Designing a minibinder against a Zobellviridae coil containing protein

The target is a coil containing protein from unclassified Zobellviridae, possibly a single domain of it.

Target sequence: MSTVYILNRTRLIGENLEMHTRSTQAVCTELDIAHREMMERVADEIGRLARKGAREIYTTPLASNGNGIVIHYDDDEGVPMECYYQISTRELISE

Starting binder: MTEEEKKAILDYLGYVFNAFSEERKKKALEFVDKNFPGNKDKLENVDNVKPEDAEKLLQAVKDFFDSLAEEARQ

Co-folded model of the target and the binder:
Amino acid sequence: MSTVYILNRTRLIGENLEMHTRSTQAVCTELDIAHREMMERVADEIGRLARKGAREIYTTPLASNGNGIVIHYDDDEGVPMECYYQISTRELISE
Amino acid sequence: MTEEEKKAILDYLGYVFNAFSEERKKKALEFVDKNFPGNKDKLENVDNVKPEDAEKLLQAVKDFFDSLAEEARQ
């Protein structure tokens, strides 16, 4: 049995949560590796959003333990948006 | 990088560093001082960092996290 750390991304569309997507970005064997993956992907997402015309981009903690971060921004039409990354822990079941 | 991207990245890196435990702050500053000479003060005071330095500072933080991940594998 071993512990894995799963980095997920959730993109929310406007104030209507019905139009959000969630996808797994990485599965890591060490928490520090998951933290690295999160940092790099948050930085990459900030860059993507800025190039697409997003404004007022900033980040806040999703949880106090450093395992989550929220990117806040206004899209190119001024609509407030969020994209967040979260690390969760799972146990791999093996014989 | 665009100018908006540079501004947002620097803001994010400031947040990341300030969210570190005191122990991790110490390690990060030592790492940057050793491996990115002349850039330690930039990490401590991101508000004064010129946009042209955003990519280098991001790389320094990425490399710091790589060093932590390597220690975790050992």
């Amino acid at each position: 049995m071993s512990t894995v750390y799963i980095l997920n991304r959730t993109r929310l569309i406007g104030e209507n949560l019905e139009m959000h997507t969630r996808s797994t970005q990485a599965v890591c064997t060490e928490l520090d590796i998951a933290h690295r993956e999160m940092m790099e992907r948050v930085a990459d997402e900030i860059g993507r959003l800025a190039r697409k015309g997003a404004r007022e981009i900033y980040t806040t903690p999703l949880a106090s333990n450093g395992n989550g971060i929220v990117i806040h921004y206004d899209d190119d039409e001024g609509v407030p948006m969020e994209c967040y990354y979260q690390i969760s822990t799972r146990e791999l079941i093996s014989e | 990088m665009t100018e908006e991207e540079k501004k947002a990245i620097l803001d994010y890196l400031g947040y990341v560093f300030n969210a570190f435990s005191e122990e991790r702050k110490k390690k990060a500053l030592e790492f940057v001082d050793k491996n990115f000479p002349g850039n330690k003060d930039k990490l401590e005071n991101v508000d004064n960092v010129k946009p042209e330095d955003a990519e280098k500072l991001l790389q320094a933080v990425k490399d710091f996290f790589d060093s932590l991940a390597e220690e975790a594998r050992q």

None of these binders has been made or tested, so every structure and binding effect is a prediction.

How would you characterise the impact of E4→W, in the binder's first helix, on the modelled bound state?

Result: It is essentially unaltered. The glutamate only grazes the target's A54 to I57, whereas tryptophan rests against R55, E56 and I57. The added contact brings no clear benefit, and the starting binder remains the working design.

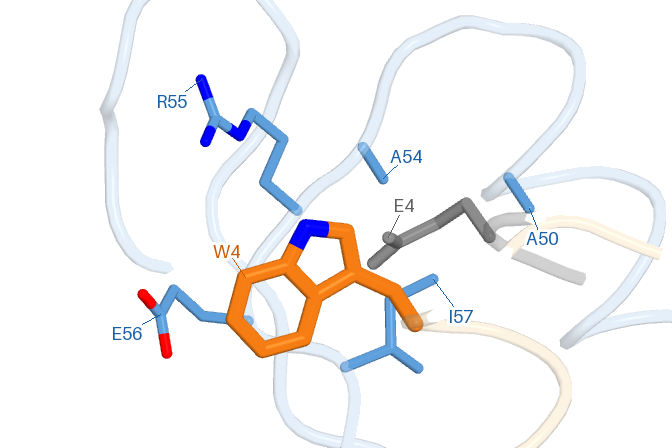
E4→W near target A54 to I57, with the old side chain gray, the new one orange and target residues blue. Only one of the repeated predictions is pictured each time, with dashes for its possible hydrogen bonds; only those that persist from model to model count as bonds in the text.

With K62→F, in the fourth helix, is predicted binding tightened or loosened?

Result: Seemingly neither. The lysine lies against M39 in the target's helix. The binder shifts, and the phenylalanine meets target T59, T60, P61 and I69 instead, while binder Y12 loses touch with I69. This looks like an even trade, and the mutation is not kept.

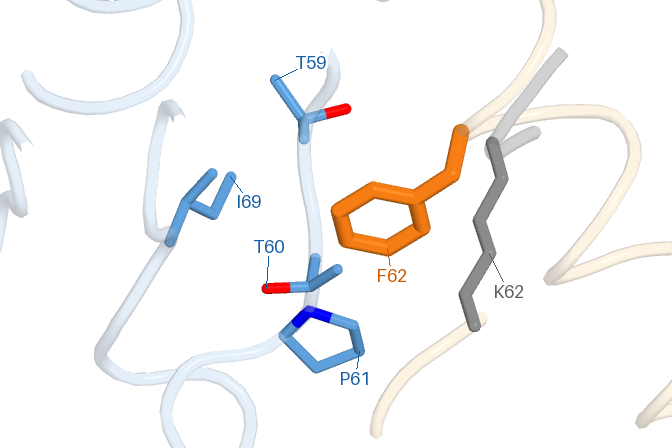
K62→F beside target T59, T60, P61 and I69, with the old binder laid onto the new pose.

Does R24→Q, in the second helix, reduce predicted binding?

Result: Yes, it does. The arginine forms a salt bridge with target D32, and with glutamine the binder can no longer be placed reliably. A neutral amide cannot replace that charge pairing, which probably helps fix the binder's position. R24 stays.

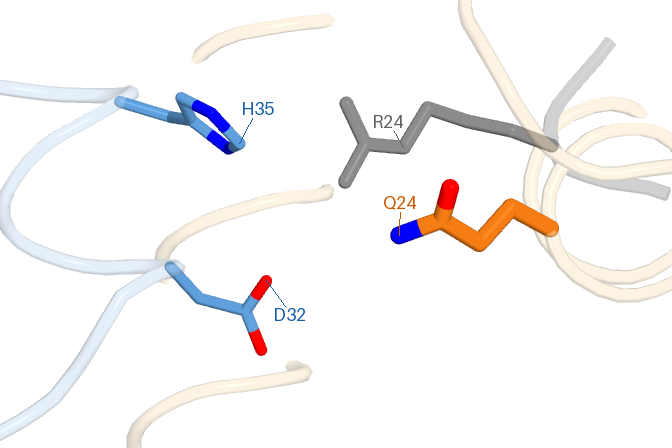
R24→Q near target D32 and H35.

How does K56→V, in the binder's fourth helix, look for binding?

Result: Very promising: predicted binding improves greatly. Neither side chain makes lasting contact with the target, but the pose shifts. The backbone of binder A8 gains a hydrogen bond to target T59, binder Y12 reaches target M38, and binder E4 comes close to the similarly charged target E56. The effect is presumably indirect, and the contacts do not reveal its cause. This becomes the working design.

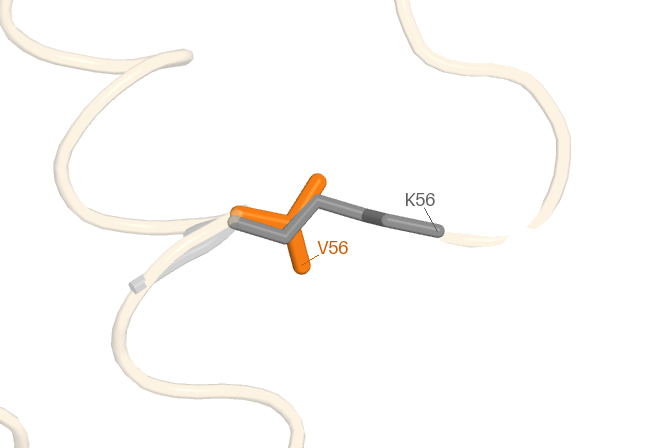
K56→V, with the old binder laid onto the new pose and no target residue near enough to draw.

What impact does A8→I/A19→L, both in the first helix, have on the modelled bound state?

Result: It is strongly destabilised. A8 sits against target I57 and bonds through its backbone to T59. Isoleucine touches I46 and I57 but loses that bond, and binder E4 lets go of target E56. Position 19 only brushes the target's S64–G66 loop, before and after. A branched side chain may be too bulky at position 8, though the mutations cannot be judged separately. Both are dropped.

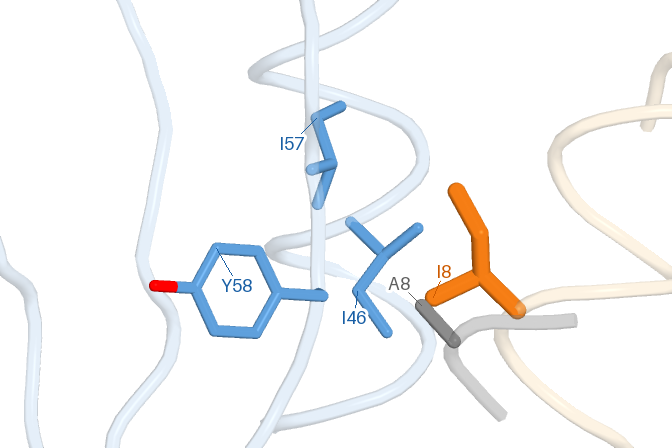
A8→I beside target I46, I57 and Y58.

With Y12→L, in the first helix, does predicted binding tighten or loosen?

Result: It loosens. The tyrosine lies between the target's helix (M38, M39, V42) and strands (T59, I69), with hydrogen bonds to M39 and T59. Leucine keeps M39, V42 and I69 and adds A43, but gives up M38, T59 and those bonds. It probably fills this largely hydrophobic site less well than a broad ring, so Y12 stays.

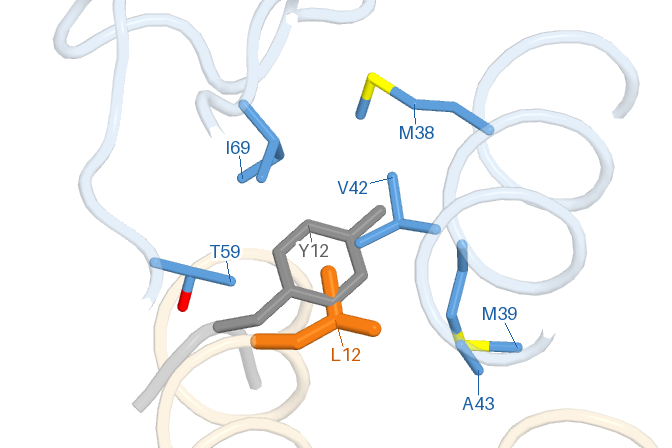
Y12→L among target M38, M39, V42, A43, T59 and I69.

Does L68→V, in the fourth helix, reduce predicted binding?

Result: Yes, binding is computed to weaken. Both side chains touch target D32. Farther away, binder E5 gains a salt bridge to target R51, while binder E4 loses its hold on target E56 and I57. The local contacts do not explain the loss, though valine is shorter and generally less comfortable in a helix. L68 is retained.

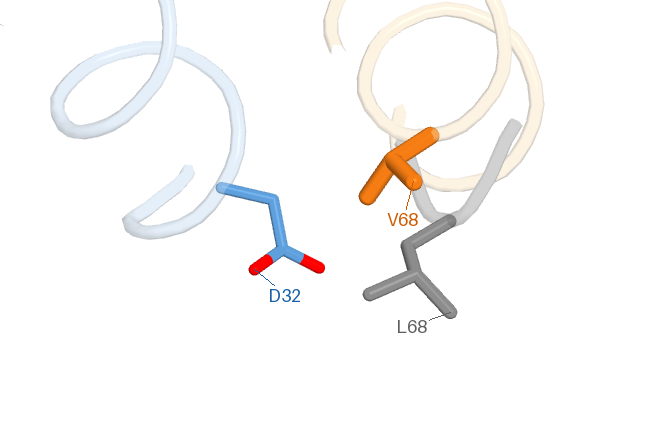
L68→V beside target D32.

How does E4→K/Y15→N, both in the first helix, look for binding?

Result: Promising: predicted binding improves. E4 bonds to the target backbone at E56 and I57 but puts its negative charge near E56. Lysine removes that pairing, lies against A50 and I57, and bonds to the backbone of A54. At position 15, asparagine gives up tyrosine's contacts with target T60 and P61, keeps the bond to the T59 backbone and adds another to that threonine. Binder D11 now bonds to T59 as well.

Less repulsion and better polar pairing along the strand could both contribute, so neither mutation can take sole credit. Both enter the working design.

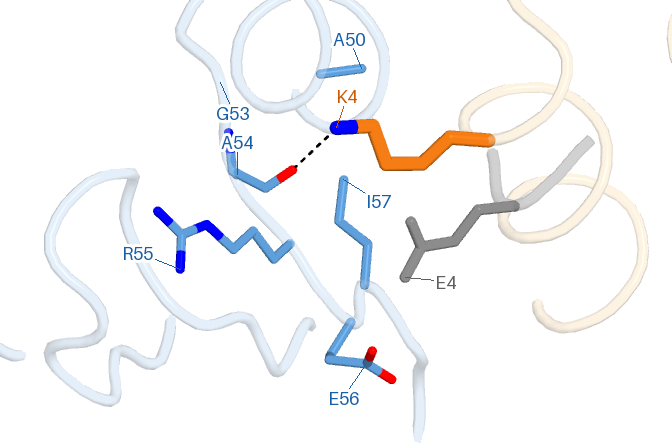
E4→K near target A50 and G53 to I57.

How would you characterise the impact of Y12→L on the modelled bound state of this updated design?

Result: It is strongly destabilised. Leucine again touches target M39, V42, A43 and I69, and here its backbone bonds to T59. Along the same helix, however, binder K4 loses target A50, A54 and I57. The ring may help seat the whole helix, and the working design keeps it.

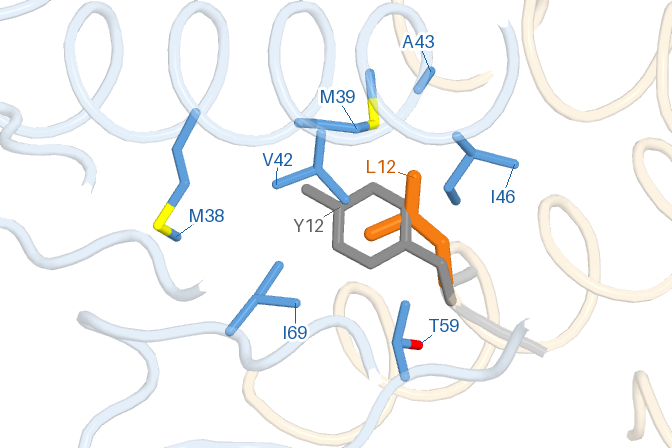
Y12→L among target M38, M39, V42, A43, I46, T59 and I69.

With K6→G, in the first helix, is predicted binding tightened or loosened?

Result: Tightened, by the look of it. Neither residue has a persistent contact with the target, and no contact changes elsewhere account for the gain. Glycine usually makes a helix less stable, so this is no general recipe. G6 is carried into the working design.

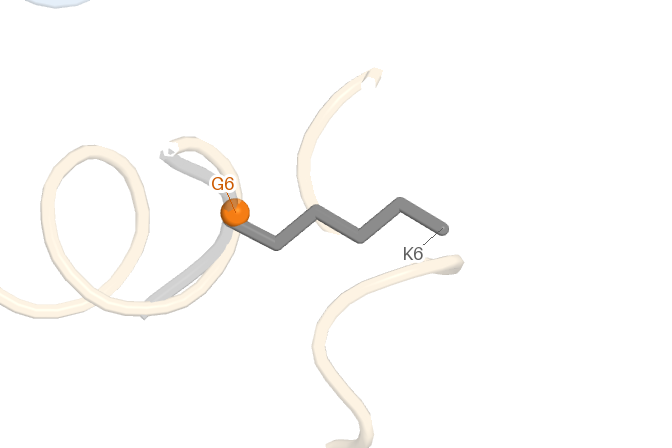
K6→G, with no target residue near enough to draw.

Does E5→Q/R73→Y, in the first and fourth helices respectively, reduce predicted binding?

Result: No, binding holds. Glutamine rests against target G47 just as glutamate does. Tyrosine stays against target E30, replacing arginine's salt bridge with a hydrogen bond. Neither charge seems essential, although opposing effects could cancel. The pair is not adopted.

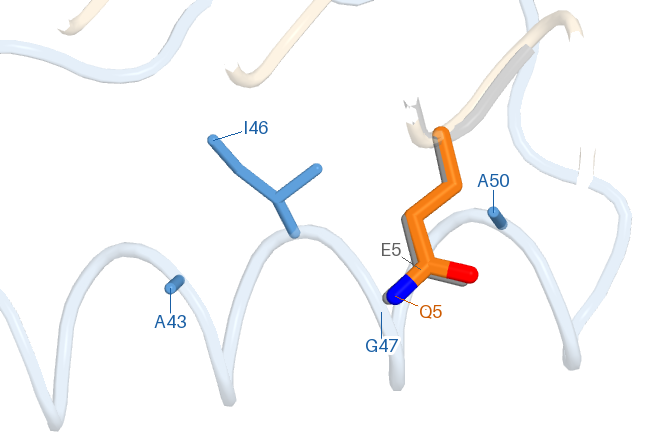
E5→Q near target A43, I46, G47 and A50.

How does E5→F/N15→M, both in the first helix, look for binding?

Result: Very poor; predicted binding deteriorates sharply. Phenylalanine adds target I46 to the contact with G47. Methionine touches target T60, P61 and I69 but loses asparagine's hydrogen bonds to T59, and binder D11 parts from target Y58. Hydrophobic contact may be a poor substitute for those bonds, but the bulky ring at position 5 could also be responsible. Neither mutation is kept.

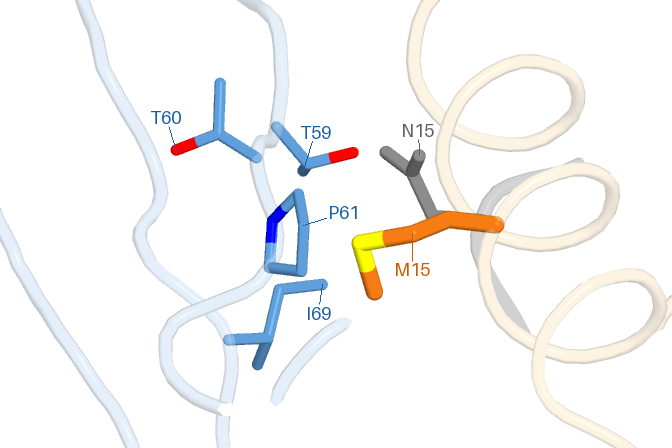
N15→M beside target T59, T60, P61 and I69.

What impact does L13→F, in the first helix, have on the modelled bound state?

Result: It is destabilised. Both residues only skim target M39, and the one new contact, between binder K62 and target E40, does not explain the loss. The larger ring may disturb the binder's own packing. L13 stays.

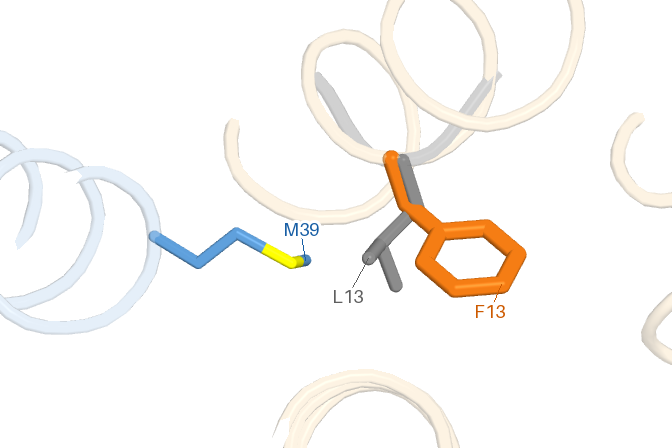
L13→F near target M39.

With I9→V, in the first helix, does predicted binding tighten or loosen?

Result: Apparently neither. Isoleucine touches A43 and I46 on the target's helix, while valine, one carbon smaller, reaches only I46. The A43 contact therefore seems dispensable. With nothing gained, the working design keeps I9.

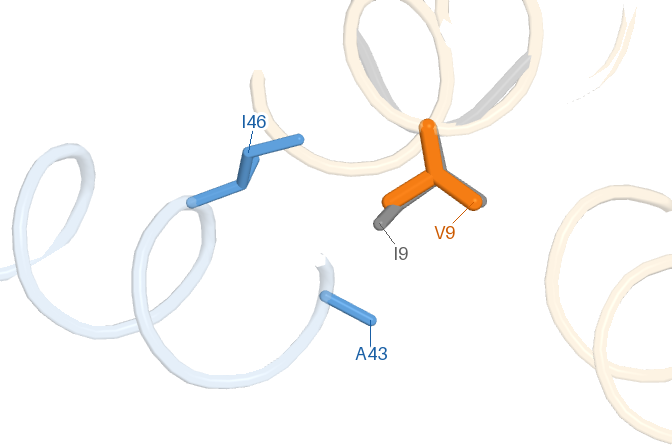
I9→V beside target A43 and I46.

Does Y12→R reduce predicted binding?

Result: Yes, severely. Tyrosine nestles among target M39, V42, T59 and I69, but the arginine variant has no dependable modelled placement. Burying a flexible, charged side chain among mostly nonpolar neighbours is likely to be costly. The mutation is discarded.

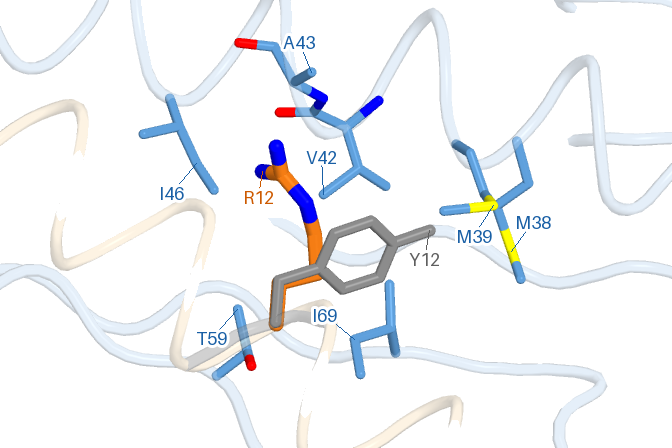
Y12→R among target M38, M39, V42, A43, I46, T59 and I69, with the variant laid onto the earlier design's pose.

How does A19→N, in the first helix, look for binding?

Result: Unremarkable, with predicted binding about the same. Alanine lies at the fringe of target S64 and G66, and asparagine adds a hydrogen bond to the S64 backbone. A bond at the edge of an interface competes with water, which may be why it earns so little. A19 remains.

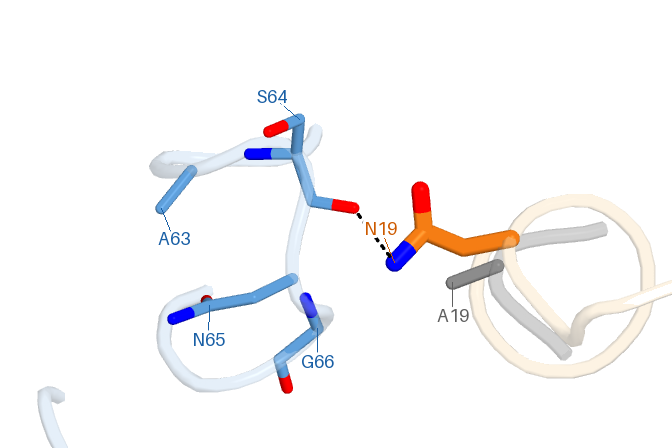
A19→N beside target A63, S64, N65 and G66.

How would you characterise the impact of Y12→F on the modelled bound state?

Result: It is essentially unaltered. Phenylalanine keeps target M39, V42 and I69 and loses the contact with T59. Set beside leucine and arginine, this suggests that the aromatic ring matters and its hydroxyl adds little. The working design keeps Y12.

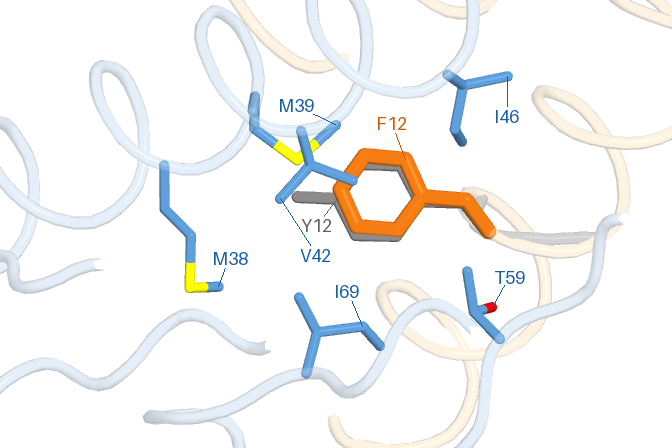
Y12→F among target M38, M39, V42, I46, T59 and I69.

With K4→M, in the first helix, is predicted binding tightened or loosened?

Result: Neither, by the look of it. Lysine touches target A50 and I57 and bonds to the A54 backbone, while methionine lies against A50, A54 and R55 without that bond. A long uncharged side chain seems to serve equally well, so the positive charge is probably unnecessary. K4 is retained.

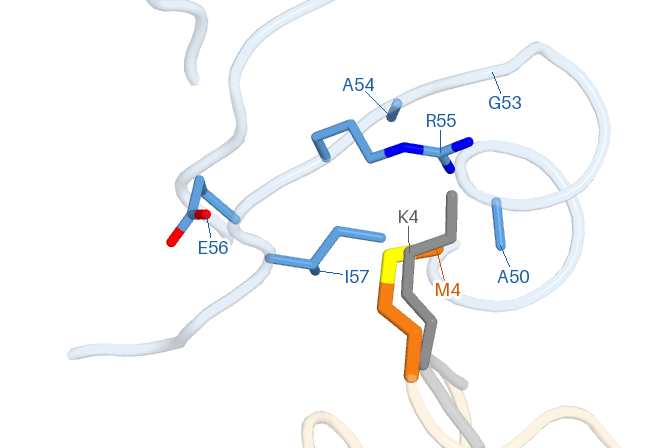
K4→M near target A50 and G53 to I57.

The best design overall carries E4→K/K6→G/Y15→N/K56→V. It is predicted to bind far better than the starting binder, with a confidently modelled interface.

Final binder: MTEKEGKAILDYLGNVFNAFSEERKKKALEFVDKNFPGNKDKLENVDNVKPEDAEVLLQAVKDFFDSLAEEARQ

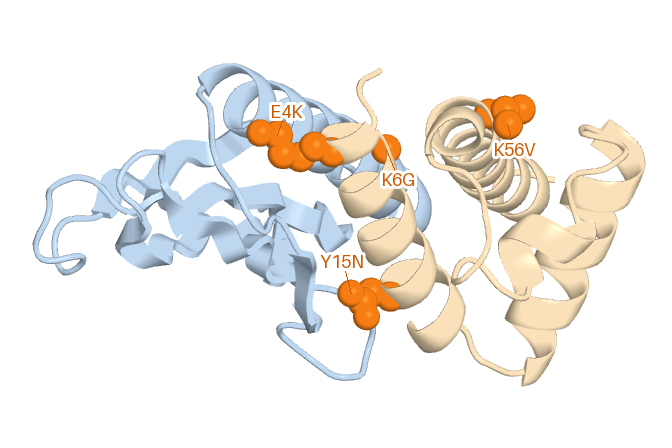
The final complex, with the target pale blue, the binder pale orange and the side chains that differ from the start shown as orange spheres.

For this target, the predictions favor an aromatic ring at binder position 12, either tyrosine or phenylalanine, set against target M39, V42 and I69. They also favor arginine at binder position 24 to pair with target D32, and leucine over valine at position 68 beside it. Binder V61, K62, F65, D66 and A69 line the same target helix, with D66 forming a salt bridge to target R36, though most of these were never varied.

Along the target's strand, the favored arrangement has a small A8 and polar D11 and N15 on the binder, the latter two bonding to target T59. The evidence for A8 and N15 comes from paired mutations. Binder position 4 accepts lysine or methionine near target A50, and position 9 accepts isoleucine or valine against target I46. V56 and G6 are favored too, although neither has a steady contact with the target.

The predictions argue against leucine or arginine at binder position 12, glutamine at 24, phenylalanine at 13, and the bulkier hydrophobic pairs tried at 8 and 19 and at 5 and 15. Extra contacts at the rim, such as those from tryptophan at 4 or asparagine at 19, bring no clear predicted gain.